# A nanobody against a DUF2344 domain-containing protein

Let's begin with an arginine. It sits on a helix of our target, a DUF2344 domain-containing protein from Chloroflexota, and the starting nanobody meets it with both hydrogen bonds and nonpolar packing.

Here is the target: MPSAVLCLWHPTHLRRPAPRQPRRNLEVPRSENPEAQGRSQSGGRGVRLRLTFAKQGALRYTGHLDVQRIWERTVRRAGLPLAYTHGFRPRPKIQLASALPLGFASRAEIVDVWLEEDLSPDEALRARLQENAPPGLEILRLERVDDRAPALQNQLRAAEYEVTLLDAPPEPELDRRVRAVLEAGSLPRTRRGKTYDLRPLIESLRLLPPDAQGRPRLAMRLAAREGATGRPDEVLAALSIPLHAARVERVGLIFEPQINTEEHG

And here is the starting nanobody: QVQLQESGGGLVQSGGSLRLSCAASRNNGDIYITGWYRQAPGNQRELVASISNKGTILYVDSVKGRFTISRDIAENTVYLQMNSLNPEDTAVYYCKGSIYTSDEYEDYWGKGTQVTVSS

Folding the sequences together gives this model.
């Protein structure tokens, strides 16, 4: 259904540089963990909302800082009272769980947004946000989260991907390569002058049934902790598959098991 | 520039009803979202309800089922029907219009209208 939301995200306006706005795209509400000061848990009117969203189509070519700006604009365009941090440079209280590499699609992105008003996470709120989101961003789920819950980034343990191979070796050869990666004792890689071992970062790797067009597919689960993050393009390189010959979709984020808030909440 | 004028406030007994109106005194812009807010003495201004130009409607939980927001596009007026009022609804009610021009939001506020609910 075409909507005014699409008109508000006219391509020339969406990519147009903002004139002299002191927008701080530097960092999301991510790192500095301002929770200790901006909390209005239970006793206040605010709400911490967690949204699961898809990032698809042309939106795949927007970077992590762009996605943060998109969410700030989407919430503000929806007429919602977005909370900001206190201090010298107030920043929108928006936390993405993980950066998505440029060019990847996803159906499992997660973002926390703090609002200054307590709004129920219902279909009306989803629709208001959705009508203000750019094409390619689809809000799949909306839920309330305890304001005192840990920052999303600090809880992330692993990420799951499905990969479609656009120009793959024959299946017997692909199967041999997958097996060789899994059976390797180590997989030394060099990235930006640093050597590391990819193998322990691969939690699982397997062939999936082909897609409807007969193209081979892979499933990967890769570590996604600070200092220990597996990258799908490095796994593909270990399979001798160039990234441009693959379509990568993130399909899951796995969080700290001790509290299991994402699966149980 | 857009100016917003609230009307319809007043004194009412608990259980009563009031209808607030928010009219633009100059209809020169595209108001994208119109919202009703309220501020009781000693409190921060809080959202009550809003309606977008596409017709999506939001209410805060404390007014759901009692308040209804609506829009008359021809008159460029937004209404807030307030039923089953109780003393906690006592506040100054403000209309806010949000206009999107040149890739920027601009918010305009009315001057407010007092609603007082007696027991």
């Amino acid at each position: 259904m075409p909507s005014a939301v699409l008109c508000l995200w006219h391509p020339t306006h969406l990519r147009r540089p903002a004139p002299r706005q002191p927008r701080r795209n530097l960092e999301v509400p991510r790192s500095e963990n301002p929770e200790a000061q901006g909390r209005s848990q239970s006793g206040g009117r605010g709400v911490r909302l967690r949204l699961t969203f898809a990032k698809q189509g042309a939106l795949r070519y927007t970077g992590h800082l762009d996605v943060q700006r998109i969410w700030e604009r989407t919430v503000r365009r929806a007429g919602l009272p977005l909370a900001y941090t206190h201090g010298f440079r107030p920043r929108p209280k928006i936390q993405l769980a993980s950066a998505l590499p440029l060019g990847f699609a996803s159906r499992a992105e997660i973002v926390d947004v703090w609002l200054e008003e307590d709004l129920s996470p219902d279909e009306a709120l989803r629709a208001r946000l959705q009508e203000n989101a750019p094409p390619g961003l689809e809000i799949l789920r909306l839920e309330r989260v305890d304001d005192r819950a840990p920052a999303l980034q600090n809880q992330l343990r692993a990420a799951e991907y499905e990969v479609t191979l656009l120009d793959a070796p024959p299946e017997p050869e692909l199967d041999r390569r997958v097996r060789a990666v899994l059976e390797a004792g180590s997989l030394p890689r060099t990235r930006r002058g640093k050597t590391y071992d990819l193998r322990p970062l691969i939690e699982s790797l397997r062939l999936l049934p082909p897609d409807a067009q007969g193209r081979p597919r892979l499933a990967m689960r890769l570590a996604a902790r600070e200092g220990a993050t597996g990258r799908p393009d490095e796994v593909l390189a270990a399979l001798s598959i160039p990234l441009h010959a693959a379509r990568v979709e993130r399909v899951g984020l796995i969080f700290e098991p001790q509290i299991n808030t994402e699966e149980h909440g | 520039q857009v100016q917003l004028q609230e009307s319809g406030g007043g004194l009412v007994q608990s259980g009563g009803s009031l209808r607030l109106s928010c009219a633009a005194s100059r209809n020169n812009g595209d108001i994208y979202i119109t919202g009703w807010y309220r501020q009781a003495p000693g409190n921060q201004r809080e959202l009550v309800a809003s309606i977008s130009n596409k017709g999506t409607i939001l209410y805060v939980d404390s007014v759901k089922g009692r308040f209804t927001i609506s829009r008359d596009i021809a008159e460029n007026t937004v209404y807030l029907q307030m039923n089953s009022l109780n003393p906690e609804d006592t506040a100054v009610y403000y209309c806010k219009g949000s206009i999107y021009t040149s890739d920027e939001y601009e918010d305009y506020w009315g001057k407010g209208t007092q609603v007082t609910v007696s027991s």

The structures we discuss are computed, and every outcome is a computational prediction of a change in binding, not a measurement. Residues are numbered sequentially along each chain, without an antibody numbering scheme.

Our arginine is the target's Arg128, which faces the binder's CDR2 together with Ala124, Leu125 and Glu131. CDR1 and CDR3 lie near the target's Arg77, on another helix. Each design edits the binder and is compared with the incumbent, the best design so far.

## CDR2 and the Arg128 helix

We start with L58F in CDR2, and the design ranks far lower. The binder's Leu58 packs against the target's Ala124, Leu125 and Arg128, whereas with phenylalanine the complex has no reliable pose. A broad, rigid ring may fit this patch poorly.

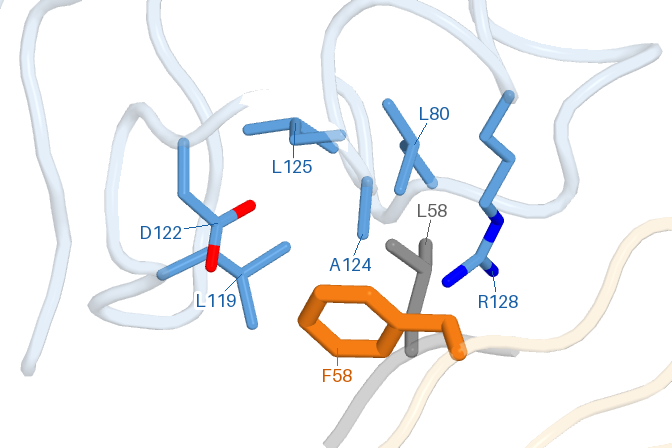
L58F is shown near target Ala124, Leu125 and Arg128, with the old side chain gray, the new one orange and target residues blue. Here and below, any dashes link polar atoms that lie close in one sampled model; the description keeps to bonds found in a majority of the models.

## The loops around Arg77

S102E, in CDR3, leaves predicted binding about the same. Serine grazes the target's Arg16, and glutamate, in a shifted pose, grazes Arg73 instead. The added charge finds no steady salt bridge, and the serine stays.

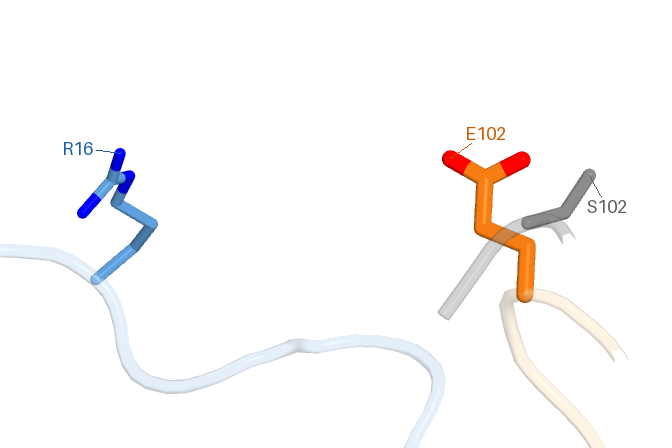
S102E is shown with target Arg16.

With Y32F, in CDR1, the calculation has no real preference. Tyrosine only brushes the target's Arg77 and Asn132. Phenylalanine packs against Arg77, but the closer contact brings no clear gain, so we keep tyrosine.

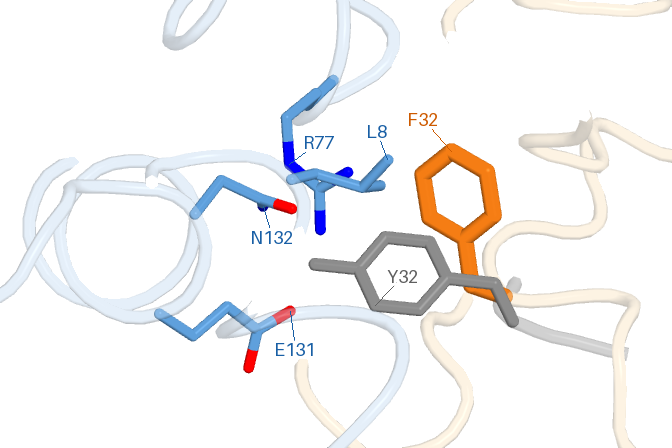
Y32F is shown with target Leu8, Arg77, Glu131 and Asn132.

Y100F, in CDR3, ranks higher. Tyrosine packs against the target's Leu8 and Arg77 and hydrogen-bonds to Arg77. Phenylalanine gives up that bond and lies against Arg73 and Arg77, while the shifted pose brings the binder's Ser52 against Arg128. Aromatic rings pack well along arginine, so the ring probably matters more here than the hydroxyl. This design becomes the incumbent.

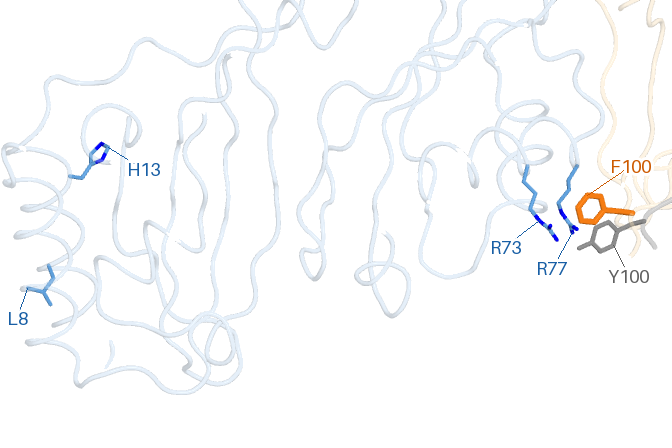
Y100F is shown with target Leu8, His13, Arg73 and Arg77.

Y105W, also in CDR3, is predicted to destabilize the complex. The incumbent's tyrosine makes only glancing contact with the target's Arg76 and Gly79. Tryptophan packs against Arg76 and Arg77, and the backbone of the binder's Leu47 gains a hydrogen bond to the target's Glu117. These added contacts don't explain the loss, and the edit is dropped.

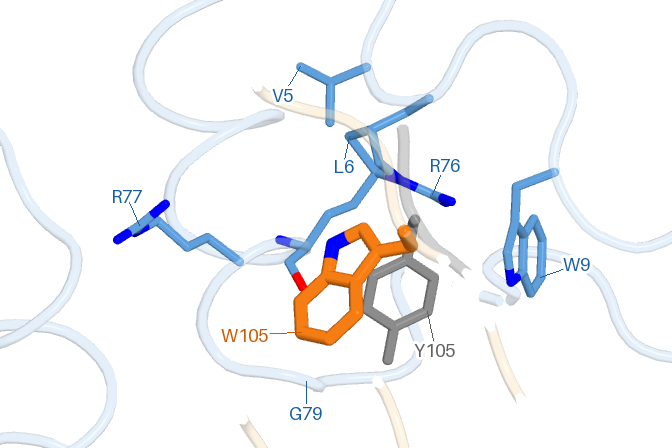
Y105W is shown near target Arg76, Arg77 and Gly79, with the old binder overlaid on the new pose.

I33L, in CDR1, is favored by the calculation. Isoleucine packs against the target's Ala78, while leucine lightly touches Arg77, Ala78, Gly79 and Arg128. As the pose shifts, the binder loses Ser52's packing on Arg128 and a salt bridge from its Asp103 to Arg73. Again, the contacts offer no clear reason for the result. Leu33 joins Phe100 in the incumbent.

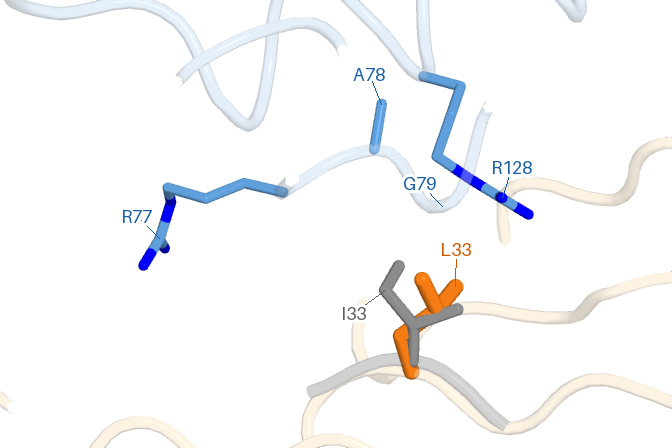
I33L is shown with target Arg77, Ala78, Gly79 and Arg128, with the old binder overlaid on the new pose.

## CDR2, from Glu131 to Leu125

For S52N in CDR2, predicted binding is much weaker. Serine hydrogen-bonds to the target's Glu131, and with asparagine no dependable pose emerges. An amide can donate hydrogen bonds too, so the trouble may be its extra size and different geometry. Serine stays.

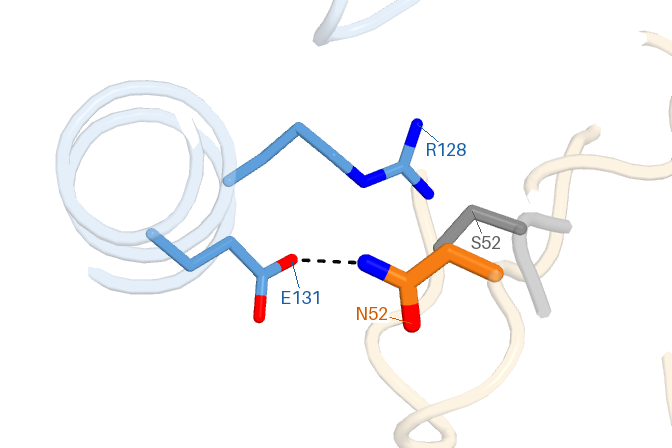
S52N is shown with target Arg128 and Glu131.

L58K is far inferior by the score. Leucine's contacts with the target's Ala124, Leu125 and Arg128 give way to an uncertain pose. Lysine would bring a positive charge onto a largely nonpolar patch beside an arginine, a plausible reason for the loss. We keep leucine.

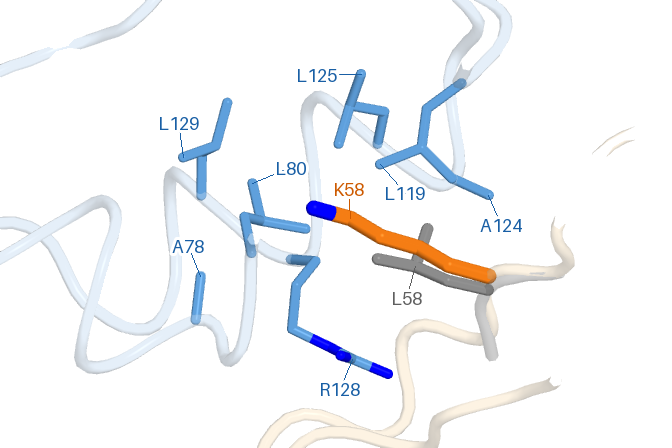
L58K is shown near target Ala124, Leu125 and Arg128, with the variant overlaid on the earlier design's pose.

T56S, in the same loop, ranks about level. Threonine packs against the target's Ala127, Arg128 and Glu131 and hydrogen-bonds to the latter two. Serine loses the packing but keeps the bonds, and the binder gains packing elsewhere through Tyr32 and Val60. The methyl group seems dispensable, though the incumbent retains it.

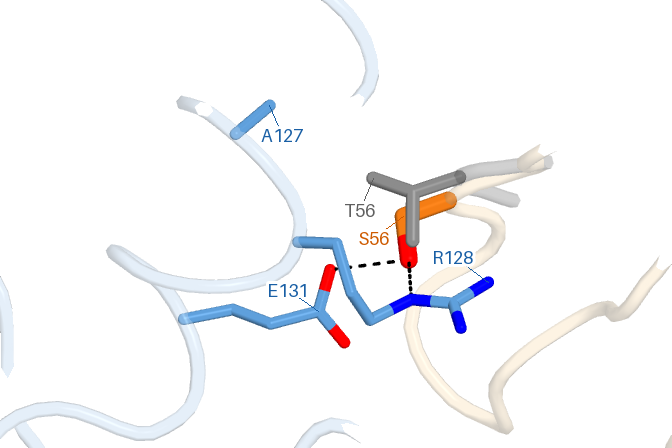
T56S is shown with target Ala127, Arg128 and Glu131.

## CDR3 and CDR1

E106R reverses a charge in CDR3, with little change in predicted binding. Glutamate rests against the target's Arg24, while arginine has no lasting contact. The original contact evidently contributes little, and the incumbent stands.

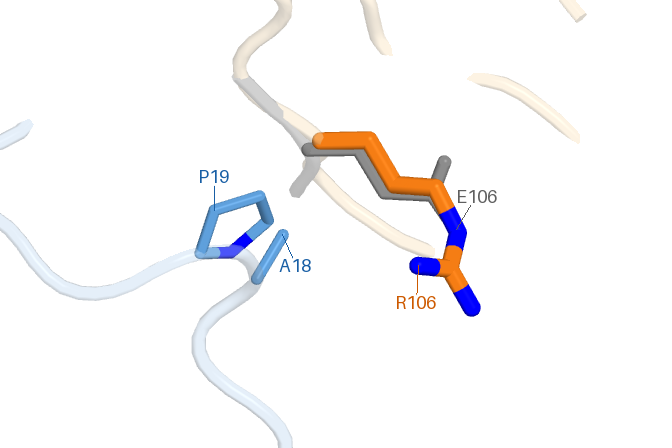
E106R is shown with target Ala18 and Pro19, with the old binder overlaid on the new pose.

Y32D is neither favored nor disfavored. In this incumbent, tyrosine hydrogen-bonds to the backbone of the target's Arg77, and aspartate finds no regular partner. New contacts from the binder's Thr101 to Arg77 and Tyr105 to Arg76 may compensate. Tyrosine remains.

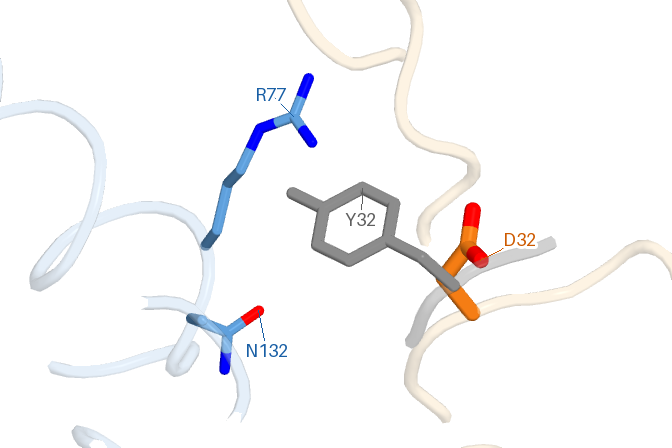
Y32D is shown with target Arg77 and Asn132.

## The patch at Leu125 and the flank of Arg77

L58R is strongly disfavored by the calculation. Where leucine packs against the target's Ala124, Leu125 and Arg128, arginine leaves the complex without a trustworthy pose. As with lysine, a long, positive side chain seems ill suited to this patch, and the edit is set aside.

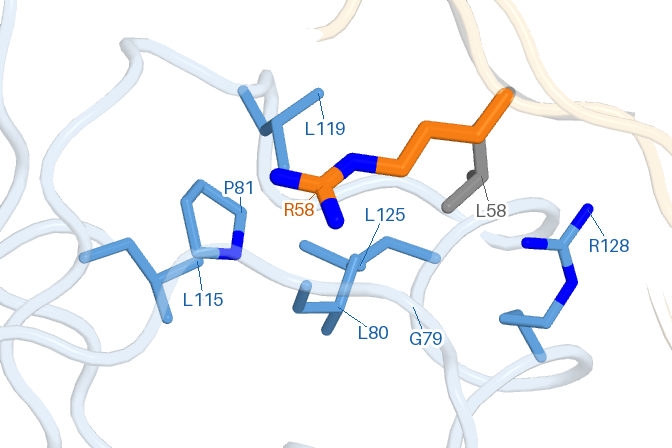
L58R is shown near target Leu80, Leu125 and Arg128, with the variant overlaid on the earlier design's pose.

S50P in CDR2 and Y105V in CDR3 come together, and the design ranks far lower. Proline packs against the target's Leu80 and Arg128 and keeps a backbone hydrogen bond to Arg128, but loses the bond made by serine's hydroxyl. Valine packs against Arg76, where tyrosine lay against Arg77, and the binder adopts a different pose. The missing hydroxyl is a reasonable suspect, but we can't separate the edits. Neither is kept.

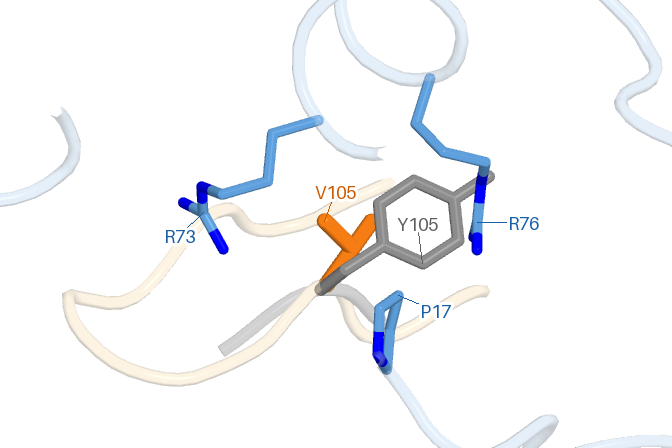
Y105V is shown with target Pro17, Arg73 and Arg76, with the old binder overlaid on the new pose.

L58I and Y105E come together, and predicted binding is stronger. Isoleucine keeps leucine's contacts with the target's Ala124, Leu125 and Arg128 and also reaches Leu80. Glutamate packs against Arg77, as tyrosine did, and adds a salt bridge to it.

The framework settles differently too. The binder's Val60 and Asp61 pack against the target's Leu119, and Asp61 hydrogen-bonds to the backbone of Ser120 and is no longer close to the like charge of Asp118. Both edits make chemical sense, but neither is tested alone, so the credit belongs to the pair. Both enter the incumbent.

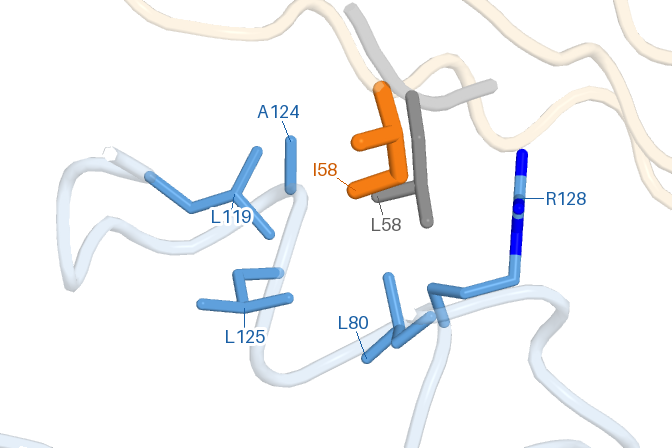
L58I is shown with target Leu80, Leu119, Ala124, Leu125 and Arg128.

## CDR1 and CDR3 along Arg77

Y32R with L33Y, both in CDR1, is far inferior by the score. The old side chains touch the target only lightly. The new ones both hydrogen-bond to the target's Asn132, and Tyr33 also bonds to the Arg77 backbone and packs against Arg77, Ala78, Gly79 and Arg128.

However, the binder's Arg32 now sits near the positive Arg77, its Asp61 is again near the negative Asp118, and some CDR2 and framework packing is lost. Repulsion or the larger ring could be responsible, and both edits are dropped.

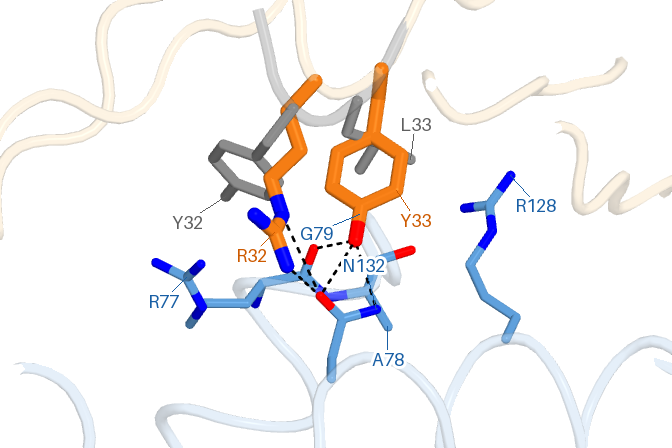
Y32R and L33Y are shown with target Arg77, Ala78, Gly79, Arg128 and Asn132.

D103Q with D107V, both in CDR3, ranks about the same. Glutamine trades aspartate's hydrogen bond to the target's His13 and salt bridge with Arg16 for a hydrogen bond to Arg73. Valine loses a faint contact with the target's Glu27. Neither acid appears essential, and the incumbent is unchanged.

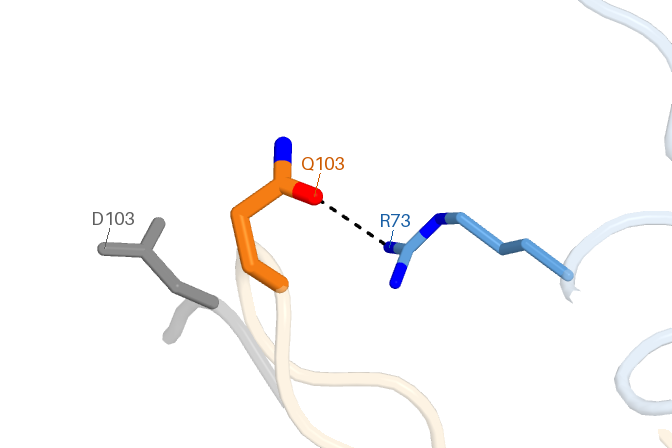
D103Q is shown with target Arg73, with the old binder overlaid on the new pose.

F100Y with S102G, again in CDR3, makes no appreciable difference to predicted binding. Tyrosine keeps phenylalanine's packing on the target's Arg77 but loses Leu8. Glycine skims Arg77, where serine skimmed Leu8 and His13. Phenylalanine's earlier advantage may therefore depend on its surroundings, and neither edit is adopted.

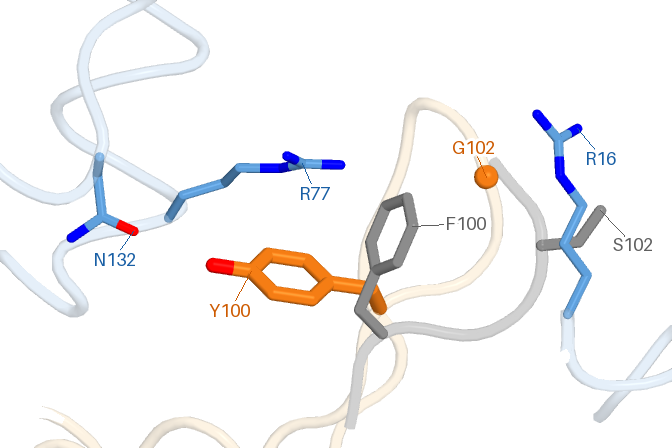
F100Y and S102G are shown with target Arg16, Arg77 and Asn132, with the old binder overlaid on the new pose.

## The whole interface

The best design overall carries I33L, L58I, Y100F and Y105E. It ranks far higher than the starting nanobody, and its interface is predicted with confidence.

Here is its sequence: QVQLQESGGGLVQSGGSLRLSCAASRNNGDIYLTGWYRQAPGNQRELVASISNKGTIIYVDSVKGRFTISRDIAENTVYLQMNSLNPEDTAVYYCKGSIFTSDEEEDYWGKGTQVTVSS

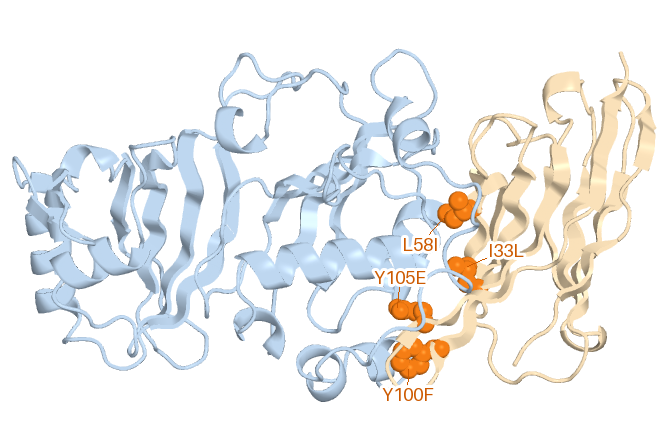
The final complex is shown with the target pale blue, the binder pale orange and the side chains that differ from the start as orange spheres.

So what does this target want? Against the Arg128 helix, the predictions favor small hydroxyl side chains in CDR2: Ser50 for Arg128, serine rather than asparagine at 52 for Glu131, and threonine or serine at 56 for both. At binder position 58 they favor a medium-sized aliphatic residue, leucine or isoleucine, and strongly disfavor phenylalanine, lysine and arginine.

Around the target's Arg77, they favor an aromatic ring at binder position 100, leucine over isoleucine at 33, and glutamate at 105 when paired with Ile58. They disfavor tryptophan at 105, Arg32 paired with Tyr33, and Pro50 paired with Val105. Positions 102, 103, 106 and 107 tolerate the substitutions tried, as does 32 when changed alone.

The modelled framework adds support, with the binder's Val60, Asp61 and Lys64 along the target loop from Glu117 to Asp122, though these positions are never edited. Overall, the predictions favor preserving the close fit of CDR2 and meeting Arg77 with a ring and a negative charge, while extra bulk brings no gain even when it adds contacts.